Designing a nanobody against a Bacteroides dehydratase

The target is 3-hydroxylacyl-ACP dehydratase from Bacteroides, possibly just one domain of it: MLLDNFYTILSSELSDSTAWIIQIELNPGHPVYQGHFPGHPVVPGVCLLQLIKECVEDIRQQKLQVAQVSSCKFLSAINPIVTPYISVALTFKETGEGILQLQAEGTVKEGIVKENIVKENSVKEYTIEENSVEENTVKNECFIKLKAALTPTV

The binder starts as this nanobody: QVQLVESGGGLVQAGASLRLSCAASGSIFKYGLTIMGWYRQAPGKQRELVAAIRSGSGYTNYADSVKGRFTISRDRAKNMVYLQMNSLKPEDTAVYYCNFLYYVGTRRESSWGQGTQVTVSS

The predicted pose of the binder on its target:
């Protein structure tokens, strides 16, 4: 699988606003970051698209393919070492003939982990922030907006 | 509200081992569980981090004083976290608390257990 061990779905829930909210932890140790980019890991845009498609597949319990991308805006780069926690909001509806119209937004979850950079081979030590709950609301910044059509894979 | 229950504490001699367990209530499945950890507080001292593990990746972090002696692990399917404590020293005597960090929507939340006493006699 292209995205094997790339991320973990932490939770999936239908919100009051009729969007699915998926909480995700990115794996900063994934081999893709050795080449993208040495010393400056950035989540590749194509991996974000695949991740979003896989989130929809998980919700629908159905294999899908991207039939058309009508809009995709990459609003900021994601360093998975610095901001490993993201949230994906998914709204989709079936429009006939098995086509799903998808709107998706990805947001970064800031302020949950203070990083101690410890050493070697790009593996970093992460610590629990004991007194980080001064504010219960985590600042969210949108890093991707996507509109696409998905169809079943046979 | 997530409730946490620790178990496995006790009185042991220096050099012995103990294994702590922490179980989360089933409601945690609705939230984005991020980090699970163990803290400890000795009498007259501030609570300190002992070990932490990321729910997704499994990356761990340890206090310098316990590196090589303690091992944190988790079972994501059961929402359990464990602390294997080997080569215990009198300095490890404390109340040990488990802590889970998780998202509830846009809010970051944490839950603490009631604590389990570990006493290491010389």
């Amino acid at each position: 699988m292209l995205l094997d061990n790339f991320y973990t779905i932490l939770s999936s829930e239908l919100s009051d606003s009729t969007a699915w909210i998926i909480q995700i932890e990115l794996n900063p140790g994934h081999p893709v970051y050795q080449g993208h980019f040495p010393g400056h890991p950035v989540v590749p845009g194509v991996c974000l698209l695949q991740l979003i498609k896989e989130c929809v597949e998980d919700i629908r319990q159905q294999k899908l393919q991207v039939a058309q991308v009508s809009s995709c805006k990459f609003l900021s780069a994601i360093n998975p070492i610095v901001t490993p926690y993201i949230s994906v909001a998914l709204t989709f509806k079936e429009t006939g003939e098995g086509i799903l119209q998808l709107q998706a937004e990805g947001t970064v979850k800031e302020g949950i982990v203070k990083e101690n950079i410890v050493k070697e081979n790009s593996v970093k030590e992460y610590t629990i922030e004991e007194n980080s709950v001064e504010e219960n609301t985590v600042k969210n910044e949108c890093f991707i907006k996507l509109k696409a059509a998905l169809t079943p894979t046979v | 509200q997530v409730q946490l229950v620790e178990s496995g504490g006790g009185l042991v001699q220096a050099g012995a081992s103990l294994r702590l367990s922490c179980a989360a209530s089933g409601s945690i499945f609705k939230y984005g569980l991020t980090i699970m950890g163990w803290y400890r507080q000795a009498p007259g001292k501030q609570r300190e981090l002992v070990a932490a593990i990321r729910s997704g990746s499994g990356y761990t972090n340890y206090a310098d004083s316990v590196k090589g002696r303690f091992t944190i692990s988790r079972d994501r399917a059961k929402n359990m976290v464990y602390l294997q404590m080997n080569s215990l020293k009198p300095e490890d005597t404390a109340v040990y608390y488990c802590n889970f960090l998780y998202y509830v929507g846009t809010r970051r939340e944490s839950s603490w257990g009631q604590g389990t006493q570990v006493t290491v006699s010389s």

The site spans strands and loops. At the outset, the binder's CDR1 loop rests on target Y85 and I128, CDR2 gathers around target E25 and P28, and CDR3 reaches target Y85, K109, I112 and S132. Numbering is sequential along each chain and follows no antibody scheme.

All structures and binding effects here are computed rather than measured. Each variant is made from, and compared with, the best design so far, called the baseline.

Binder T34 lies against target Y85, and binder R54 against target E25. What happens when T34L and R54W make both more hydrophobic?

Prediction: The variant is less likely to bind, by the model, and the baseline stays. It has no reliable pose, so contacts cannot tell us which change is responsible.

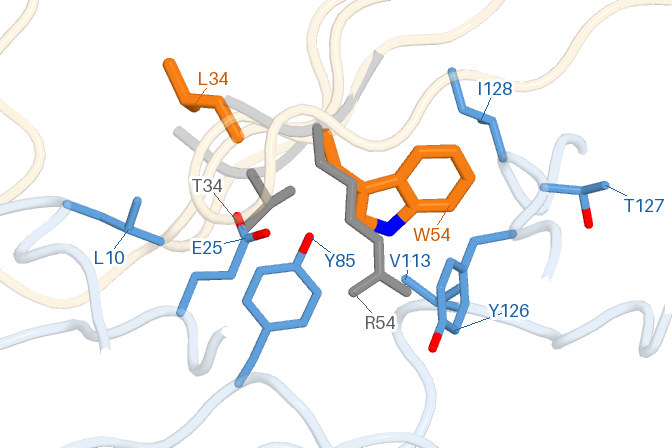
T34L and R54W laid onto the baseline pose near target Y85 and E25, with old side chains gray, new ones orange and target residues blue. The close-ups each come from a single predicted structure, whose polar contacts are dashed; the text follows the consensus of the predictions, so the two can differ.

In CDR3, binder R108 rests on target I112 and S132. How does the shorter, neutral side chain of R108N fare?

Prediction: Binding becomes more likely, and R108N enters the baseline. N108 touches target I112 and V138. The pose shifts: binder T34 gains a backbone hydrogen bond to target Y85, binder S57 meets target N27, and the backbone bond to target K109 passes from binder G105 to T106. A neutral residue may suit this hydrophobic patch better than a long, charged one.

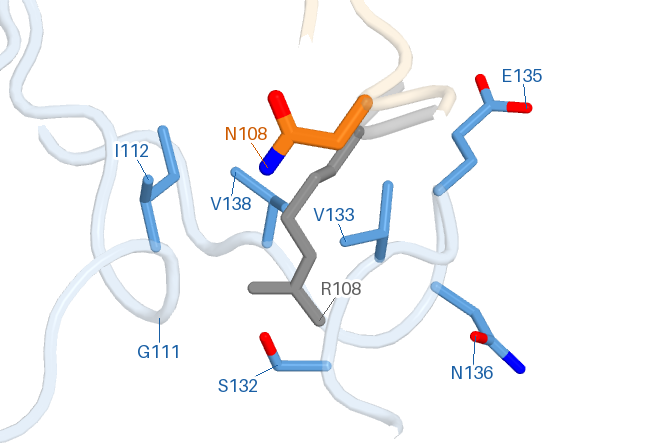
R108N beside target I112, S132 and V138.

Binder T34 now both touches and hydrogen-bonds to target Y85, while binder R54 still meets target E25. What if both shrink, with T34S and R54S?

Prediction: The model finds this variant far less likely to bind and cannot place it reliably. Serine may offer too little packing surface, though the two effects cannot be separated.

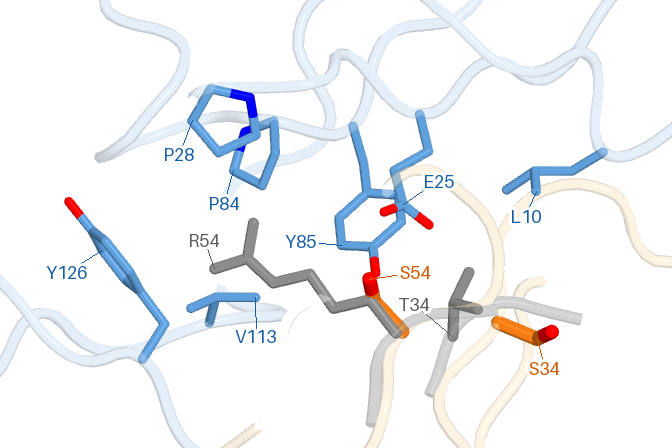
T34S and R54S laid onto the baseline pose near target Y85 and E25.

Binder N108 sits against target I112 and V138. What does a negative charge do there, with N108E?

Prediction: Binding is far less likely, and no dependable pose emerges. A carboxylate is costly to strip of water beside hydrophobic side chains, which may explain the result.

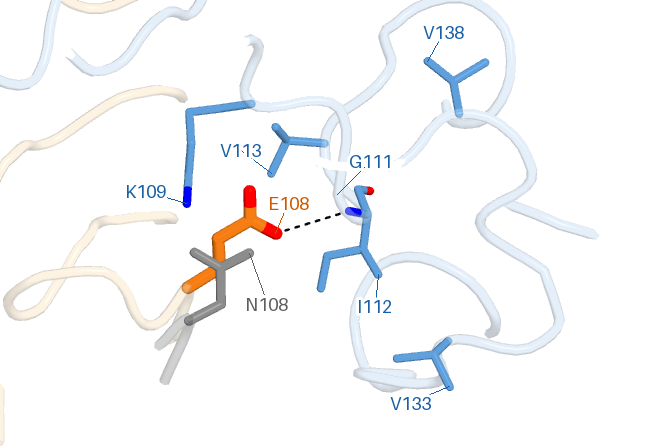
N108E near target K109, I112 and V138.

Binder R54 contacts target E25, and binder E109 in CDR3 grazes target V133. What comes of two tryptophans, R54W and E109W?

Prediction: The pair leaves the nanobody much less likely to bind, with its placement uncertain. R54W has now appeared in two unfavorable variants, which casts suspicion on it without isolating it.

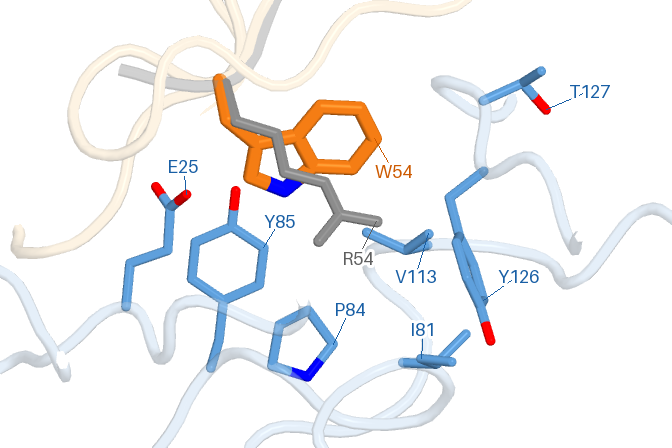
R54W laid onto the baseline pose near target E25, I81 and P84.

In CDR1, binder T34 holds target Y85, and binder G37 just brushes target I128. How about T34S with G37R?

Prediction: By the model, binding is far less likely, and the pose is unresolved. Serine gives up a methyl group and arginine needs much more room than glycine, so either could be at fault.

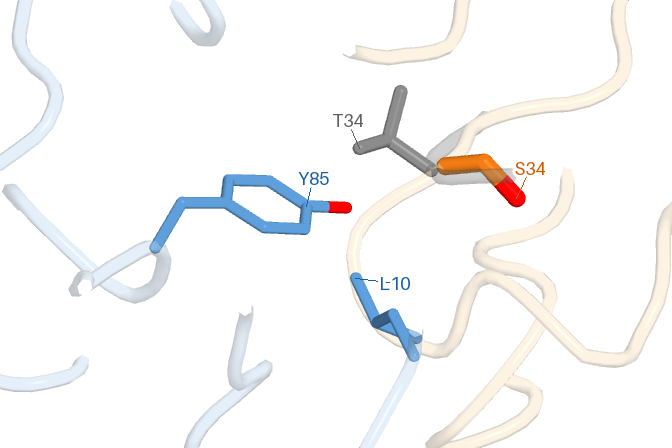
T34S laid onto the baseline pose beside target L10 and Y85.

Binder R107 in CDR3 lies against target E135. What follows from an aromatic ring there, with R107W?

Prediction: This variant is far less likely to bind, and the model settles on no pose. The acidic target residue probably favors a positive neighbor, although the ring's bulk may also matter.

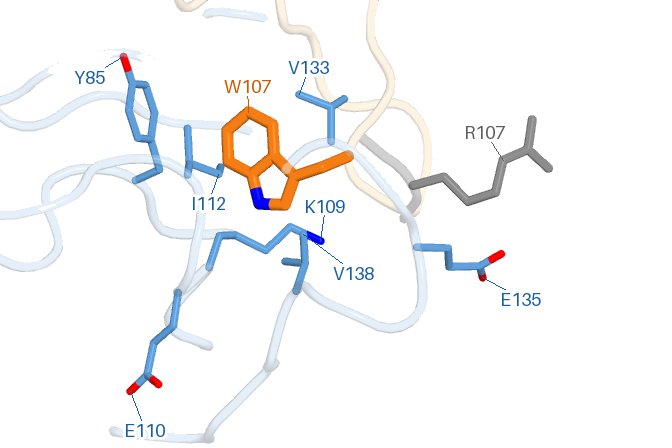
R107W laid onto the baseline pose near target V133, E135 and V138.

Binder T34 leans on target Y85 and bonds to it through the backbone. What if T34G leaves only that backbone?

Prediction: The likelihood of binding falls sharply, with no trustworthy pose. Glycine can still form backbone hydrogen bonds, so lost packing or a more flexible CDR1 is a plausible cause.

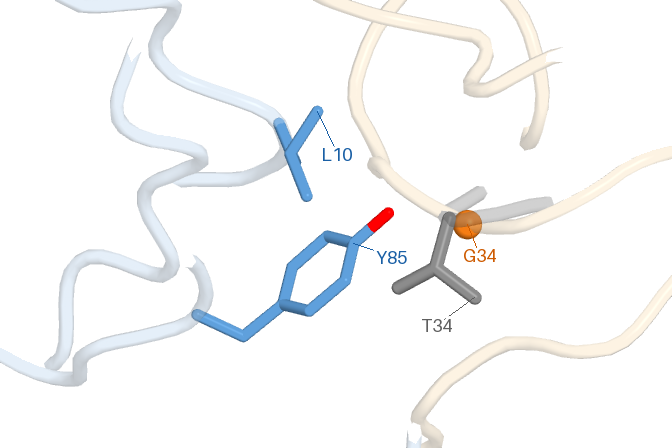
T34G laid onto the baseline pose beside target L10 and Y85.

In this baseline, binder Y59 in CDR2 lightly touches target K124, E125 and Y126. How does Y59K do among these mixed neighbors?

Prediction: It is far less likely to bind, and the model cannot position it with confidence. Such faint contacts do not explain so large a loss.

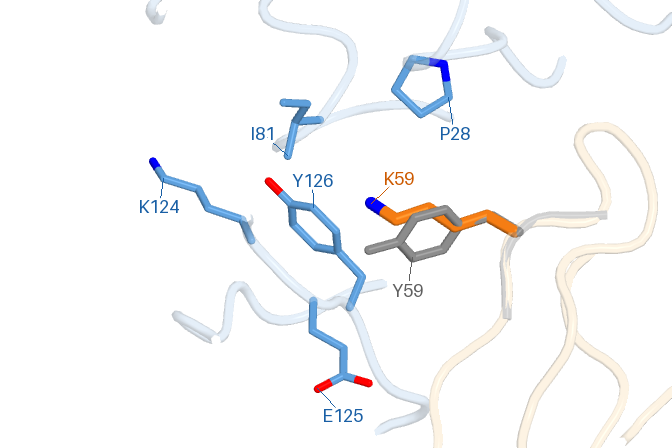
Y59K laid onto the baseline pose near target P28, K124, E125 and Y126.

Binder Y59 skims that same target stretch, and binder N108 meets target I112 and V138. What do Y59P and N108L do together?

Prediction: Binding is much less likely, with no clear pose, so the baseline still carries only R108N. Proline may distort CDR2, or leucine may fit its patch poorly; the pair cannot tell us which.

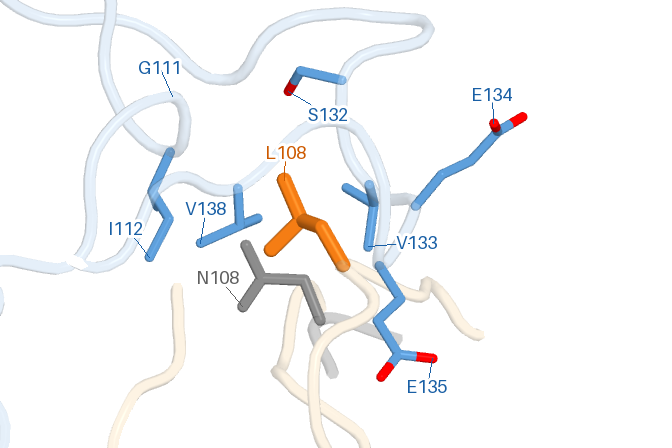
N108L laid onto the baseline pose near target I112, V133 and V138.

Binder T34 sits on target Y85, and binder I35 on target I128. What about leucine at both, T34L and I35L?

Prediction: The model rates this variant more likely to bind, and both changes join the baseline. L34 keeps the packing and backbone bond with target Y85 and adds target I112, while L35 only grazes target Y85 and N116. In the shifted pose, binder R54 hydrogen-bonds to the backbones of target P80 and I81, binder Y59 returns to target P28, and binder Y39 leaves target I128. The gain may come from wider hydrophobic contact or from the reseated CDR2, and neither change earns the credit alone.

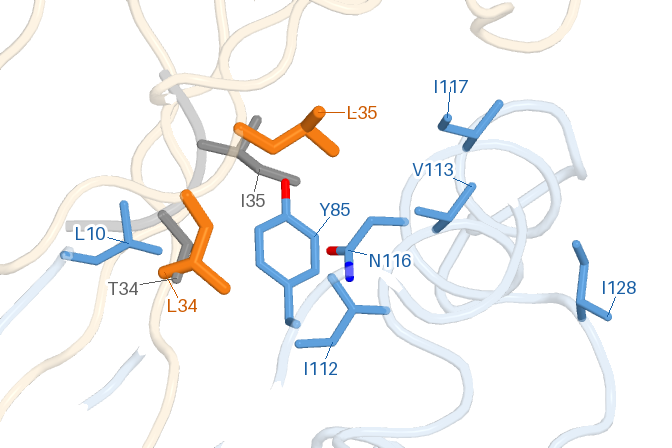
T34L and I35L among target Y85, I112, N116 and I128.

Binder S110 in CDR3 has no lasting contact with the target. Does the slightly longer S110N make a difference?

Prediction: Binding is about as likely as before, so the baseline keeps serine. N110 only brushes target I128 and S132, apparently too lightly to matter.

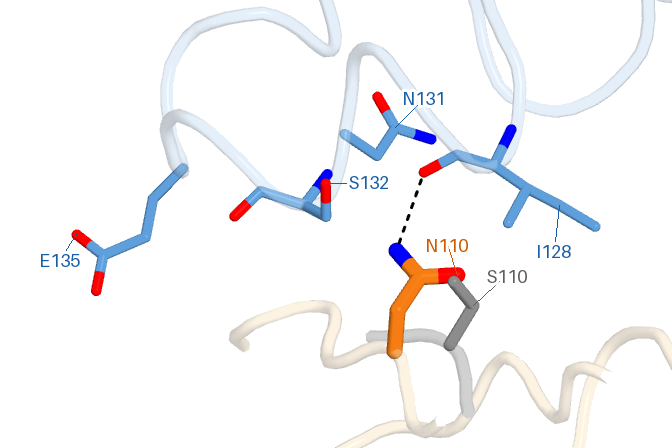
S110N near target I128 and S132.

Binder L101 now grazes target I112 and N116, and binder N108 only skims target I112 and V138. What do the branched side chains of L101V and N108I bring?

Prediction: This variant is more likely to bind and becomes the baseline. V101 settles against target V133, and I108 against target K109, I112 and V138. As the pose shifts, binder R107 regains target E135. Closer hydrophobic packing probably helps, though neither change is tested alone. The earlier leucine at binder position 108 came with Y59P, so we cannot rank it against isoleucine.

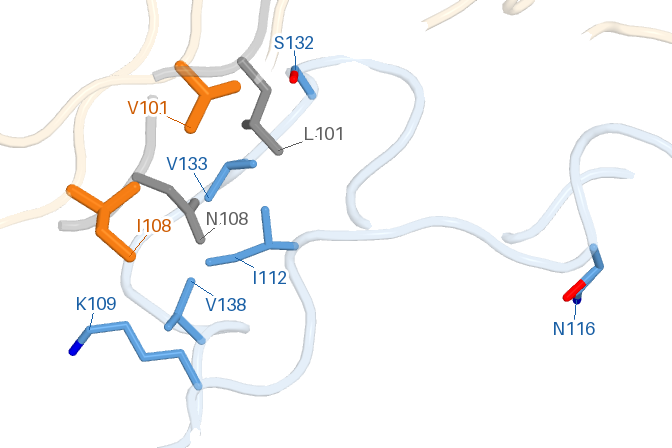
L101V and N108I among target K109, I112, V133 and V138.

Binder L33 makes glancing contact with target L10, as binder S110 does with target S132 and V133. What if both grow, with L33Y and S110I?

Prediction: The model makes binding far less likely. Y33 still only grazes target L10, and I110 finds no steady partner. The pose moves and binder I108 loses target V138, so the added bulk seems to disturb existing packing while supplying none.

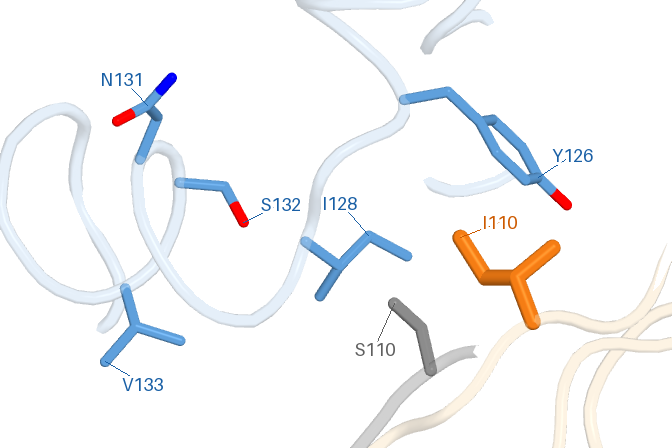
S110I near target N131, S132 and V133.

Binder R54 lies against target E25 and P84 and hydrogen-bonds to the backbones of target P80 and I81. How does a small polar residue serve, with R54T?

Prediction: The variant is much less likely to bind. T54 hydrogen-bonds to target E25 but loses the other partners. The shifted pose brings binder L35 and N61 onto target I117, while parting binder R107 from target E135 and binder I108 from target K109. Arginine's long reach to backbone carbonyls appears to be worth more than the new contacts.

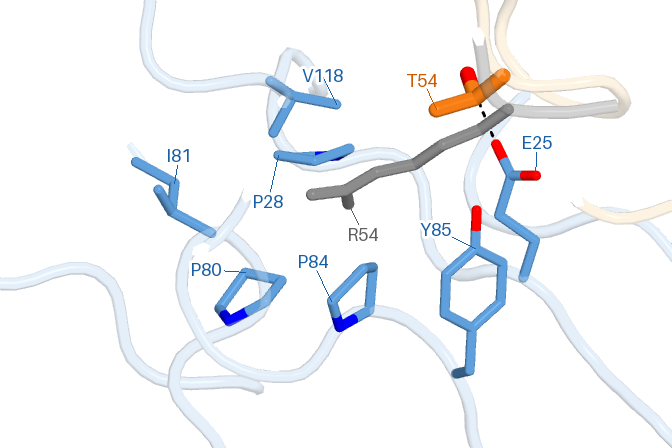
R54T beside target E25, P80, I81 and P84.

Binder G56 in CDR2 makes a backbone hydrogen bond to target E25. What happens when G56K puts a positive side chain near that acid?

Prediction: Binding becomes far less likely, and no convincing pose is found. The loop may need glycine's small size or unusual backbone angles to approach target E25.

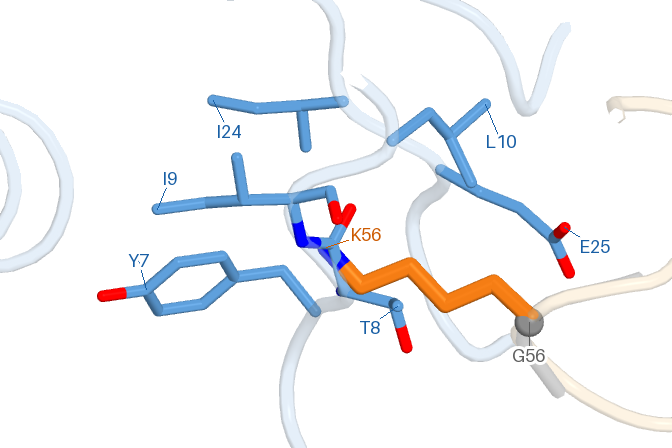
G56K laid onto the baseline pose near target T8, L10 and E25.

Binder G32 lightly touches target L10 and S11, and binder Y59 rests on target P28. Where do G32H and Y59W take us?

Prediction: By the model, this variant is far less likely to bind. H32 contacts target L10 and S11 and hydrogen-bonds to the backbone of the former, and W59 keeps target P28. However, the pose shifts and binder I108 again loses target V138. That may contribute, but the contacts do not fully explain the drop.

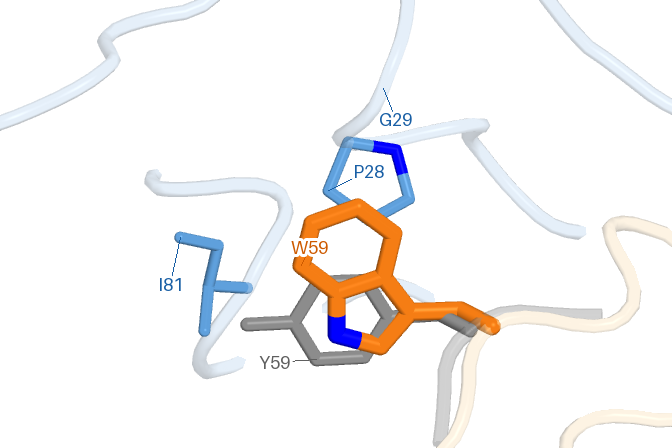
Y59W beside target P28, G29 and I81.

Binder L33 brushes target L10, while binder R54 engages target E25, P80, I81 and P84. What results from L33N with R54W?

Prediction: Binding is much less likely, with no reliable placement. Tryptophan probably cannot reproduce arginine's hydrogen bonds, though L33N may share the blame.

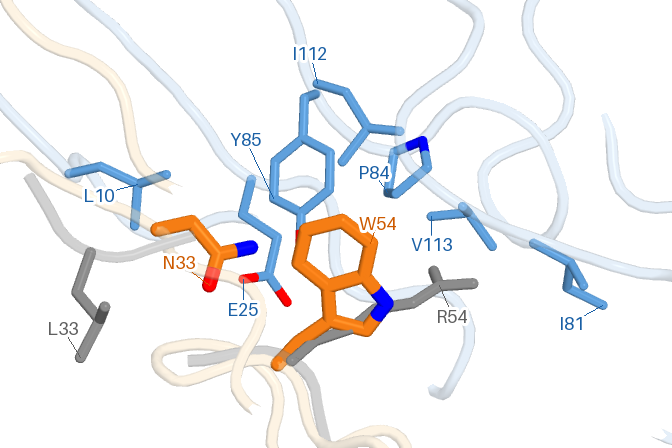
L33N and R54W laid onto the baseline pose near target L10, E25, I81 and P84.

The best design carries T34L, I35L, L101V and R108I, the last by way of asparagine: QVQLVESGGGLVQAGASLRLSCAASGSIFKYGLLLMGWYRQAPGKQRELVAAIRSGSGYTNYADSVKGRFTISRDRAKNMVYLQMNSLKPEDTAVYYCNFVYYVGTRIESSWGQGTQVTVSS

By the model, it is far more likely to bind than the starting nanobody, and its interface is predicted with confidence.

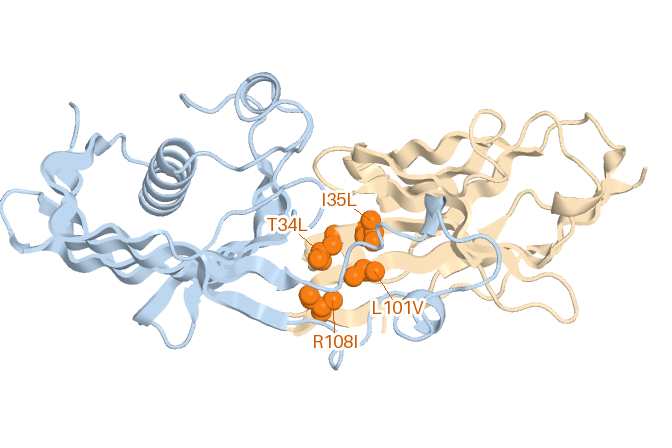
The whole final complex, with the target pale blue, the binder pale orange and side chains that differ from the start as orange spheres.

So what does this target want from a binder? In CDR2, the predictions favor arginine at 54 to reach the backbones of target P80 and I81, glycine at 56 beside target E25, and tyrosine at 59 on target P28. In CDR1, they favor a side chain at 34 that can pack against target Y85, with leucines at 34 and 35 the best pairing tried. In CDR3, they favor valine at 101 and isoleucine at 108 against target V133, I112 and V138, and arginine at 107 for a salt bridge with target E135.

Other modelled contacts go untested, including hydrogen bonds from binder S57, N99 and Y103 to target E25, S132 and Q23, respectively. The predictions argue against replacing binder R54, G56, Y59 or R107, shrinking binder position 34, or placing a charge at binder position 108. Extra bulk at binder positions 32, 33, 37, 109 and 110 brings no predicted gain in the combinations tried, so a new contact is best judged by what happens to the rest of the interface.